Scientist: The target is the RNA polymerase sigma-70 region 2 domain-containing protein from a Clostridiaceae bacterium.

Target sequence, possibly a single domain: MNEREGQLLKMARNGNVKAFEELTAPHQRIVYNYLLLNCADEYEACRLSQDVFVRVFEMLISDAVDGDLFTCIYRTADEVRRQKAGASRMIS

Starting nanobody, numbered sequentially: DVQLQASGGGSVQAGGSLRLSCVASQNIRLLWSIGWYRQVPGSQRERVALITRTGIIYAGSVEGRFTISRDNAKNSIYLQMNNLKPEDSAVYYCRAKNGTVYWGQGTQVTVSS

This is the structural model for those sequences.
């Protein structure tokens, strides 16, 4: 993590939404594409992706992220994907 | 500023129970997080249980044995600690965050085998 990213993380942990968006920008498309595999359309994938980053931001400002922020992002994305998949299987 | 007053520590035998209390000087519904940390000498304070905007989290070592709760009317949180183990012996701190981190005074919990 470079000096700029460290600064952005500190600002984001203190509630700065723009700093969080800048810090996480490289990961947003990856999460979106991951979620799209289980979604009916791009609108749903976008909504779920937004849910992932909102959850991660709330965890960050609460000091609930243990260790690496980027690991937390992908773990949260996987949880959202699994919850979506679990809901679909109940019909079968 | 958020002021925090913690109480309820003490000595018990292994397998016993204690309940910690913490009273906040502000409306706890407005905080980003509030909960309990603990520290043994020579170590960093570690998160034990935390009420956040997205839910409650517990350290893995206490899950199933400890329960954090809140009473918004009394601006208070509680930590019910059951089936205590010697490894739970530590100074316990109430902690709140609302941009800034605030700490209460520590309360000693000692669990003897």
């Amino acid at each position: 993590m470079n000096e700029r990213e460290g600064q952005l993380l500190k600002m984001a942990r203190n509630g700065n939404v723009k700093a969080f968006e800048e810090l996480t920008a490289p990961h947003q498309r990856i999460v979106y594409n991951y979620l799209l595999l289980n979604c009916a359309d791009e609108y749903e994938a976008c909504r779920l992706s937004q849910d992932v980053f909102v959850r991660v931001f709330e965890m960050l400002i609460s000091d609930a992220v243990d260790g690496d922020l980027f690991t937390c992002i992908y773990r949260t994305a996987d949880e959202v994907r699994r919850q979506k998949a679990g809901a679909s299987r109940m019909i079968s | 500023d958020v002021q925090l007053q913690a109480s309820g520590g003490g000595s018990v035998q292994a397998g016993g129970s204690l309940r910690l209390s913490c009273v906040a000087s502000q409306n706890i519904r407005l905080l980003w997080s509030i909960g309990w940390y603990r520290q043994v000498p020579g170590s960093q304070r570690e998160r034990v249980a935390l009420i956040t905007r997205t839910g409650i989290i517990y350290a893995g070592s206490v899950e199933g044995r400890f329960t954090i709760s809140r009473d918004n009317a009394k601006n208070s949180i509680y930590l019910q600690m059951n089936n205590l183990k010697p490894e739970d012996s530590a100074v316990y701190y109430c902690r709140a965050k609302n941009g800034t981190v605030y700490w209460g005074q520590g309360t000693q919990v000692t669990v003897s085998s």

Colleague: All structures and binding effects here come from computation, not measurement.

Scientist: The first round is W32T in the binder's CDR1. What does the tryptophan touch?

Colleague: It rests on the target's Asn14, Gly15 and Ile61, and its backbone hydrogen-bonds to Ser62. The mutation is predicted to be very harmful, leaving no reliable binding pose. Threonine is probably too small to cover that patch.

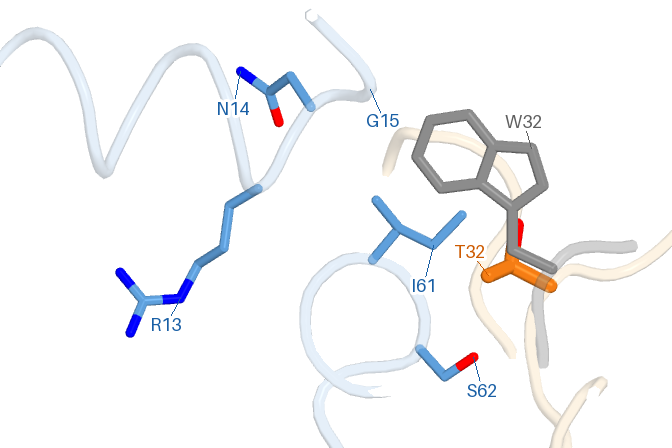
W32T beside target Asn14, Gly15, Ile61 and Ser62, with the old side chain gray, the new one orange and target residues blue. Here and below, any dashes link polar atoms that lie close in one sampled model; the text follows the consensus of the predictions, so the two can differ.

Scientist: What about R53N in CDR2, where the arginine lies against target Glu58?

Colleague: That is predicted to be harmless, with no real gain. Asparagine only grazes Glu58 and Ser62, and binder Thr54 comes off Glu58, so these contacts seem dispensable here. Arg53 stays.

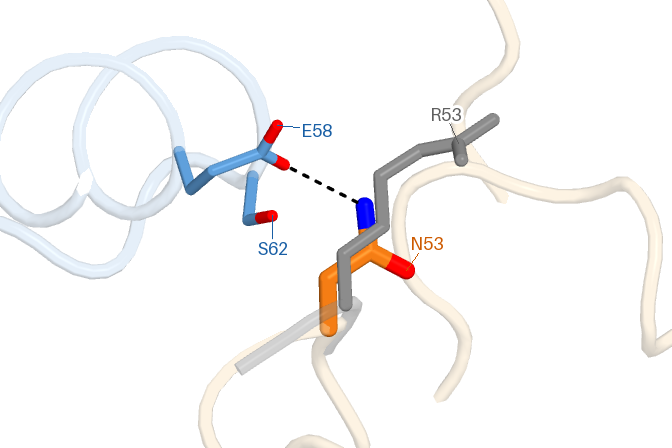
R53N with target Glu58 and Ser62.

Scientist: Binder Leu50, also in CDR2, just brushes target Ser62 and Asp63. How does L50R fare?

Colleague: It is predicted to be severely harmful, and no convincing complex forms. Despite the nearby acid, there may be no room for a long, charged side chain.

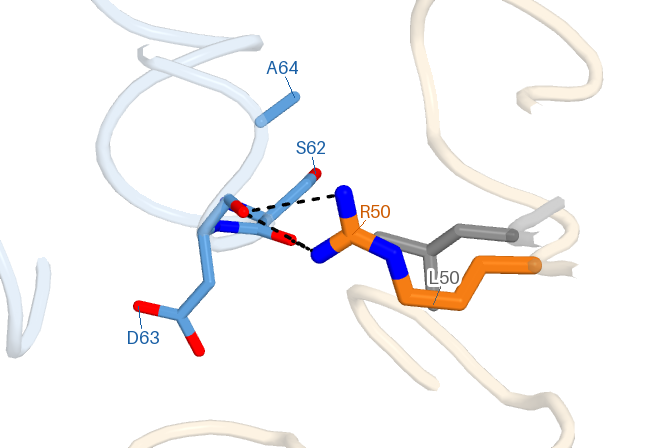
L50R with target Ser62, Asp63 and Ala64.

Scientist: And G99P in CDR3, where the glycine hardly reaches target Asn14?

Colleague: Harmless, by prediction, but no better. Proline makes the same faint contact, suggesting the loop tolerates a stiffer backbone here. The working design is unchanged.

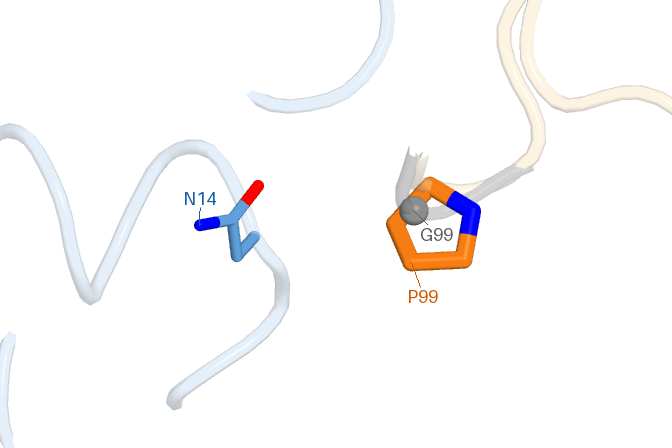
G99P with target Asn14.

Scientist: In CDR1, Ser33 sits against target Ser62 and hydrogen-bonds to its backbone. What does S33Y do?

Colleague: The predicted effect is very harmful, with no dependable pose. A bulky ring at such close quarters probably holds the two proteins apart.

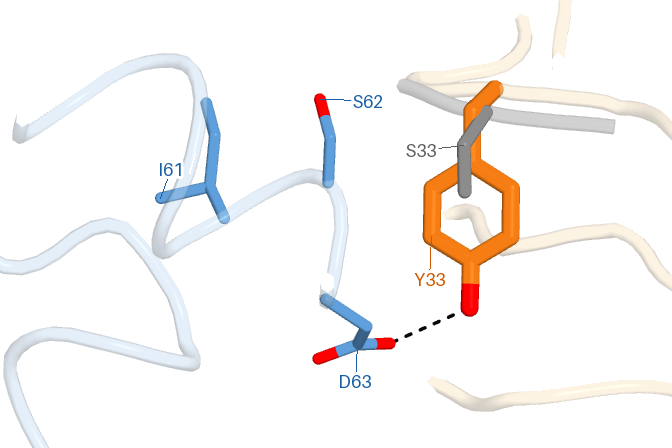
S33Y with target Ile61, Ser62 and Asp63.

Scientist: How about G99T, at the glycine that skims target Asn14?

Colleague: This is predicted to be harmless, about level with the working design. Threonine also just skims Asn14, though binder Lys97 loses its salt bridge to target Asp63. Position 99 looks peripheral, and glycine stays.

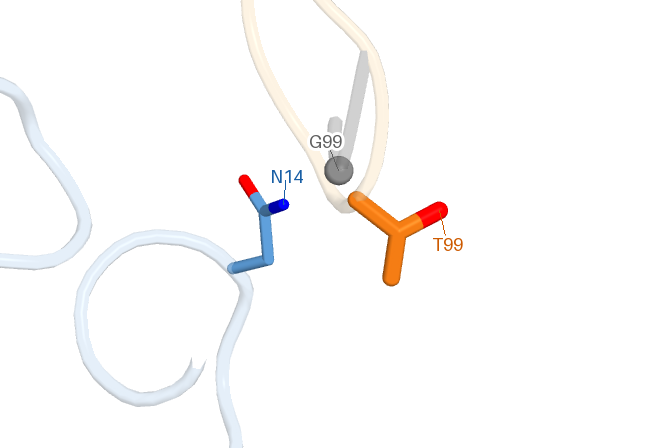
G99T with target Asn14.

Scientist: Next is L50K, replacing the leucine at the edge of target Ser62 and Asp63.

Colleague: Lysine is predicted to be highly harmful, giving no credible pose. Like arginine, it is long and positive, and its charge may be costly to bury here.

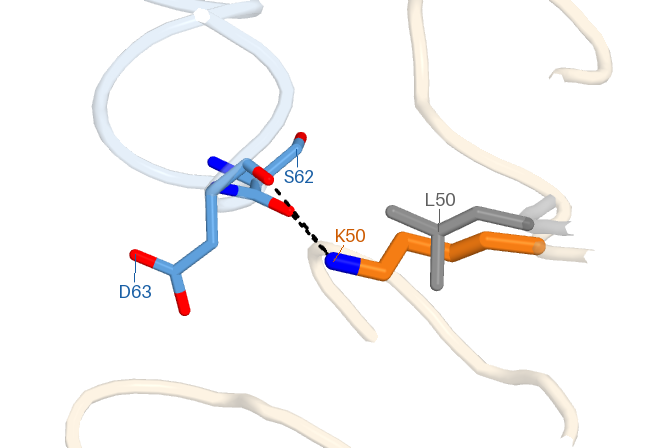
L50K with target Ser62 and Asp63.

Scientist: What does the lysine do in CDR3 before K97R?

Colleague: It hydrogen-bonds to the backbones of target Arg13 and Ile61, leans on Ile61 and Asp63, and forms a salt bridge with Asp63. Arginine is predicted to be very harmful, with no trustworthy pose. The charge survives, so the likely trouble is a broad, flat guanidinium group where a compact amine fits.

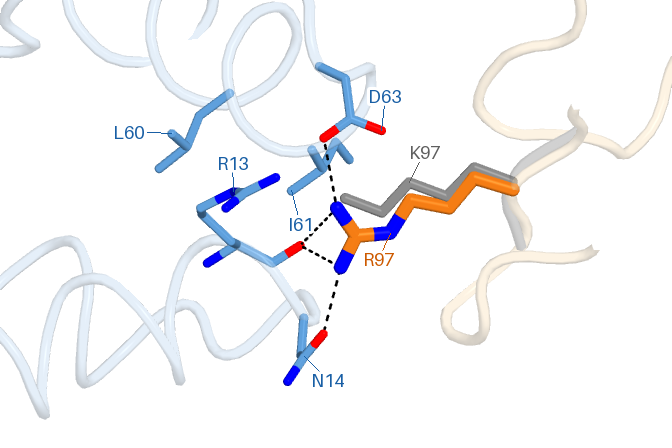
K97R with target Arg13, Asn14, Ile61 and Asp63.

Scientist: Then S33G removes the side chain that bonds to target Ser62's backbone. What happens?

Colleague: It is predicted to be helpful and joins the working design. Glycine scarcely touches Ser62, and binder Ile57 leaves target Ala64, so added contacts don't explain the gain. Given the tyrosine result, less bulk may let the surfaces settle together.

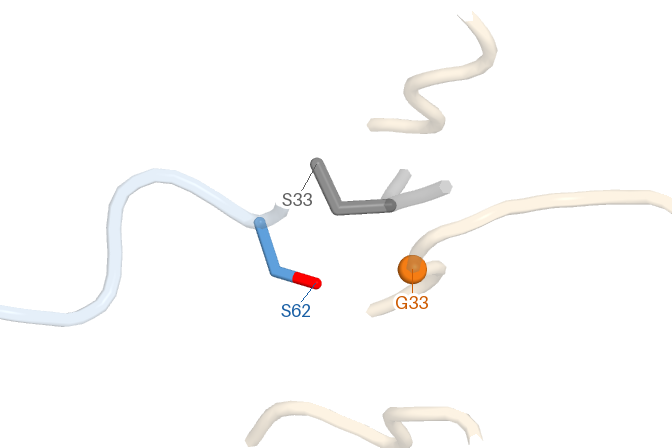
S33G with target Ser62.

Scientist: What about W32Y, at the tryptophan covering target Asn14, Gly15 and Ile61?

Colleague: The prediction is harmful, so Trp32 stays. Tyrosine reaches only Ile61, and binder Lys97 stops packing on that residue. The backbone bond from position 32 to target Ser62 goes, though binder Gly33 and Arg95 gain bonds to Ser62. Apparently the patch needs the larger indole ring.

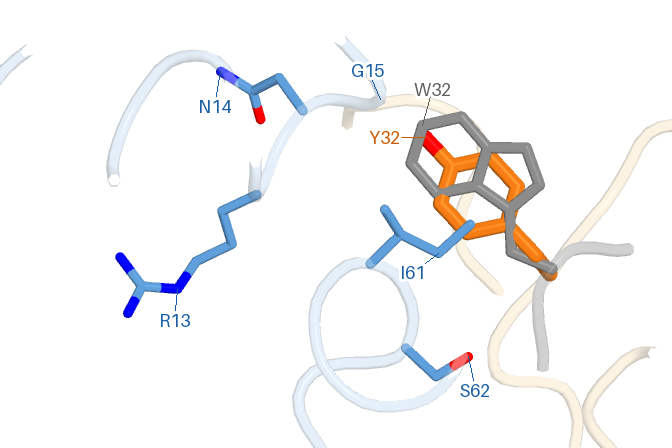
W32Y with target Asn14, Gly15, Ile61 and Ser62.

Scientist: Binder Thr54 in CDR2 now lies against target Arg55 and Glu58. How does T54D go?

Colleague: It is predicted to be harmful and is dropped. Aspartate packs on Arg55 and Met59 and forms a salt bridge with Arg55, while binder Ile57 regains target Ala64. But the new charge sits near Glu58, and binder Arg53 loses a salt bridge to that glutamate. Those costs may outweigh the gains in this arrangement.

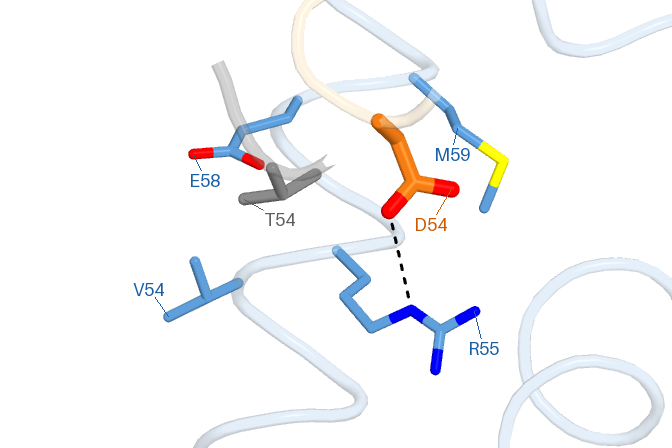
T54D with target Arg55, Glu58 and Met59.

Scientist: And K97H, at the lysine linking target Arg13, Ile61 and Asp63?

Colleague: No reliable pose emerges, and the mutation is predicted to be very harmful. Histidine is shorter and mostly neutral. Together with arginine, it suggests the site needs lysine's shape as well as its charge.

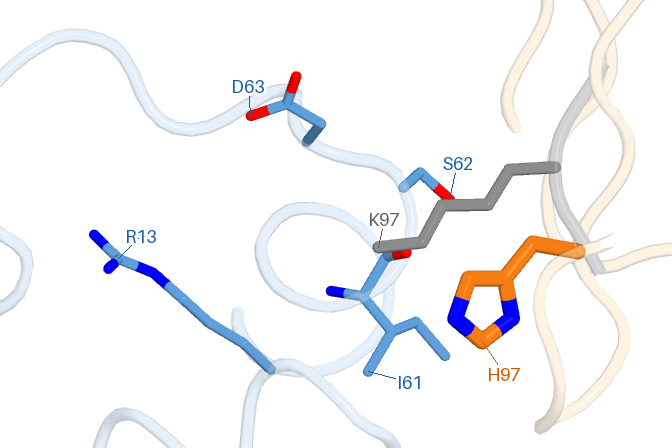
K97H with target Arg13, Ile61 and Asp63.

Scientist: Binder Gly55 in CDR2 has no consistent contact with the target. What comes of G55V?

Colleague: Valine is predicted to be helpful, and it is carried forward. It packs on target Arg55. Binder Leu50 now rests on target Ser62, and binder Thr52 packs and hydrogen-bonds with Glu58, although Lys97 loses its bond to target Arg13. The added nonpolar surface may seat CDR2 better along the helix.

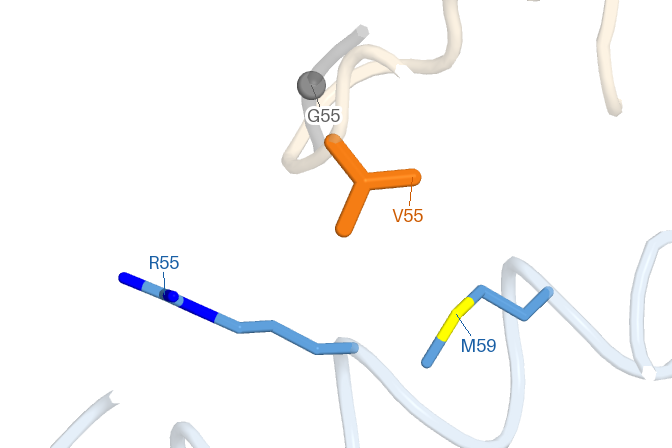
G55V with target Arg55 and Met59.

Scientist: This round applies T54D to that design. What is the threonine touching now?

Colleague: It packs on target Glu58 and hydrogen-bonds to it through both side chain and backbone. Here the mutation is predicted to be helpful, and it enters the working design. Aspartate keeps the packing and backbone bond but puts like charges together, and binder Arg53 loses a backbone bond to Glu58. These contacts don't explain the gain. The only sequence difference from the earlier attempt is binder Val55, which may position the loop to suit aspartate.

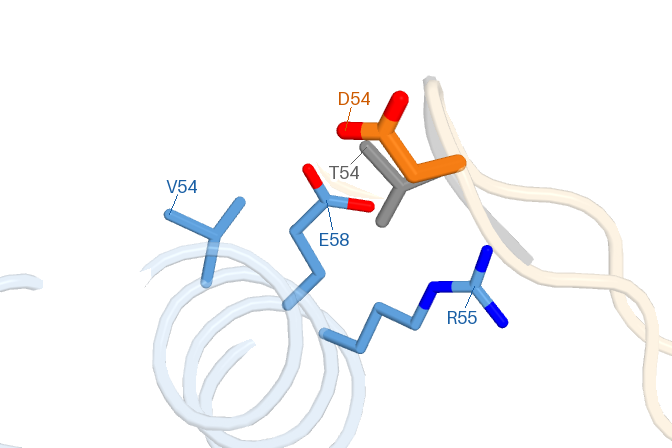
T54D with target Val54, Arg55 and Glu58.

Scientist: Binder Thr52 in CDR2 packs and hydrogen-bonds with target Glu58. What does T52Q do?

Colleague: It is predicted to be strongly harmful. Glutamine keeps both interactions, binder Arg53 gains packing and a salt bridge with Glu58, and Gly33 bonds to target Ser62. However, the backbone bonds from binder Trp32 to Ser62 and Asp54 to Glu58 disappear, and Asp54's charge moves away from Glu58. The longer side chain probably displaces both loops.

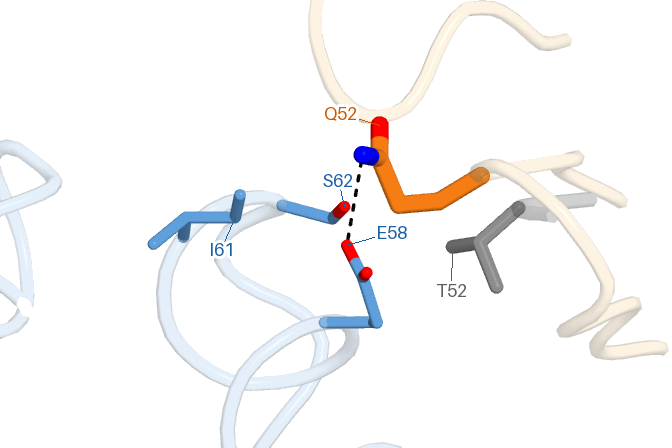
T52Q with target Glu58, Ile61 and Ser62.

Scientist: And T52L, at the same threonine against target Glu58?

Colleague: Very harmful too, according to the prediction. Leucine packs on Glu58 and Met59 without the hydrogen bond, while binder Leu50 loses target Ser62 and binder Val55 loses a contact with Met59. Extra bulk again seems to unsettle the neighbors.

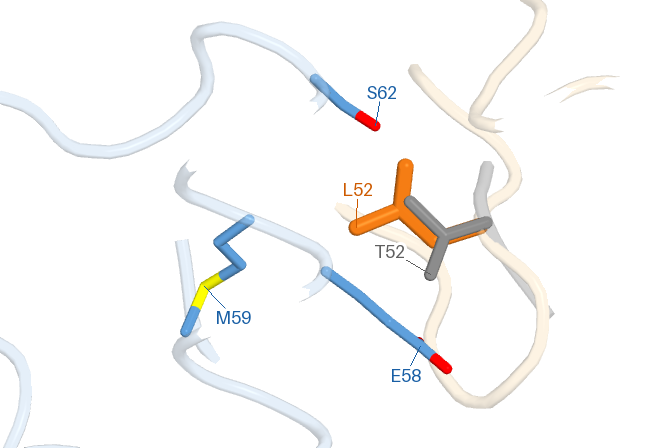
T52L with target Glu58, Met59 and Ser62.

Scientist: What about T52K, swapping that threonine's hydroxyl beside target Glu58 for a positive charge?

Colleague: Lysine is predicted to be severely harmful, with no convincing pose. All these replacements are larger than threonine, so space probably matters more than complementary charge. Thr52 stays.

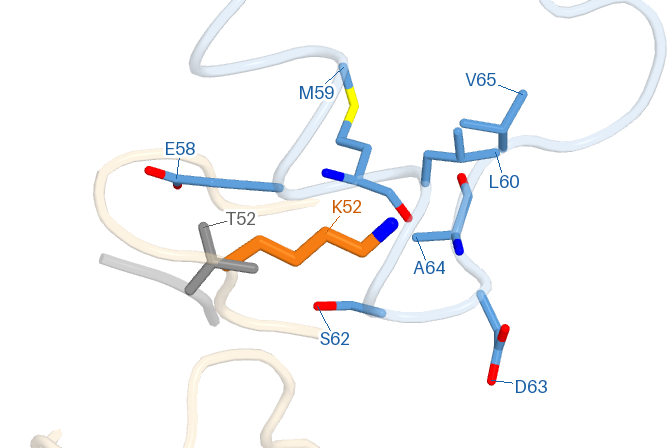
T52K laid onto the earlier design's pose, with target Glu58, Met59, Ser62 and Asp63.

Scientist: Binder Asp54 lies against target Glu58 and bonds to it through the backbone. How does D54V fare?

Colleague: The mutation is predicted to be harmful and is not kept. Valine removes the like-charge pairing and packs on the target's Val54, Arg55 and Glu58. But the backbone bond goes, and binder Val55 comes off target Met59, so the loop may sit less well.

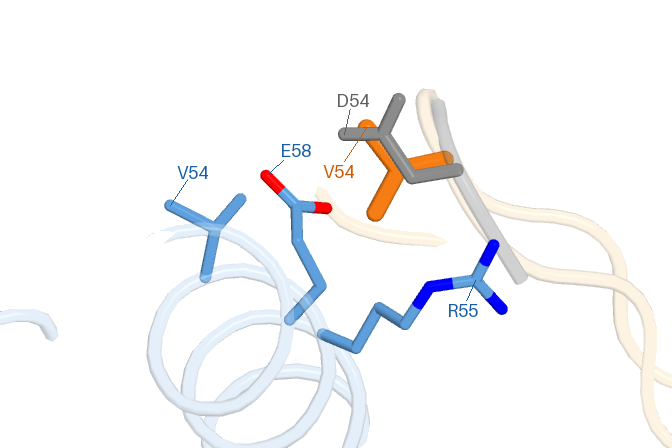
D54V with target Val54, Arg55 and Glu58.

Scientist: Which design is best overall?

Colleague: The one carrying S33G, T54D and G55V, which is predicted to bind far better than the start, with a confidently modelled interface.

Its sequence is: DVQLQASGGGSVQAGGSLRLSCVASQNIRLLWGIGWYRQVPGSQRERVALITRDVIIYAGSVEGRFTISRDNAKNSIYLQMNNLKPEDSAVYYCRAKNGTVYWGQGTQVTVSS

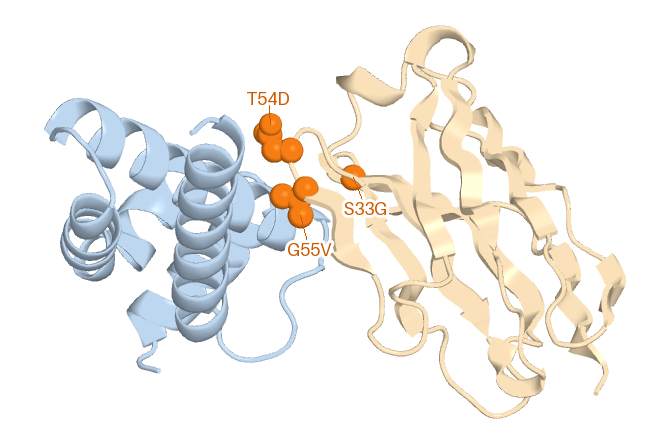
The whole final complex, with the target pale blue, the binder pale orange and side chains that differ from the start as orange spheres.

Scientist: So what does this target want from a binder?

Colleague: The predictions favor tryptophan at binder position 32, covering target Asn14, Gly15 and Ile61, and lysine at 97, reaching Ile61's backbone and Asp63. Binder Arg95 and framework Arg47 add salt bridges to target Asp63 and Asp66, though neither is varied.

Along the target's helix, they favor glycine at binder position 33 and leucine at 50 beside Ser62, a small hydrogen-bonding threonine at 52 against Glu58, and valine at 55 on Arg55 and Met59. Aspartate at 54 is favored only alongside that valine. Positions 53 and 99 appear more forgiving.

The predictions argue against a smaller residue at 32, bulk at 33 or 52, long positive side chains at 50, and even a conservative replacement for Lys97. On this surface, fit appears to count for more than adding an opposite charge.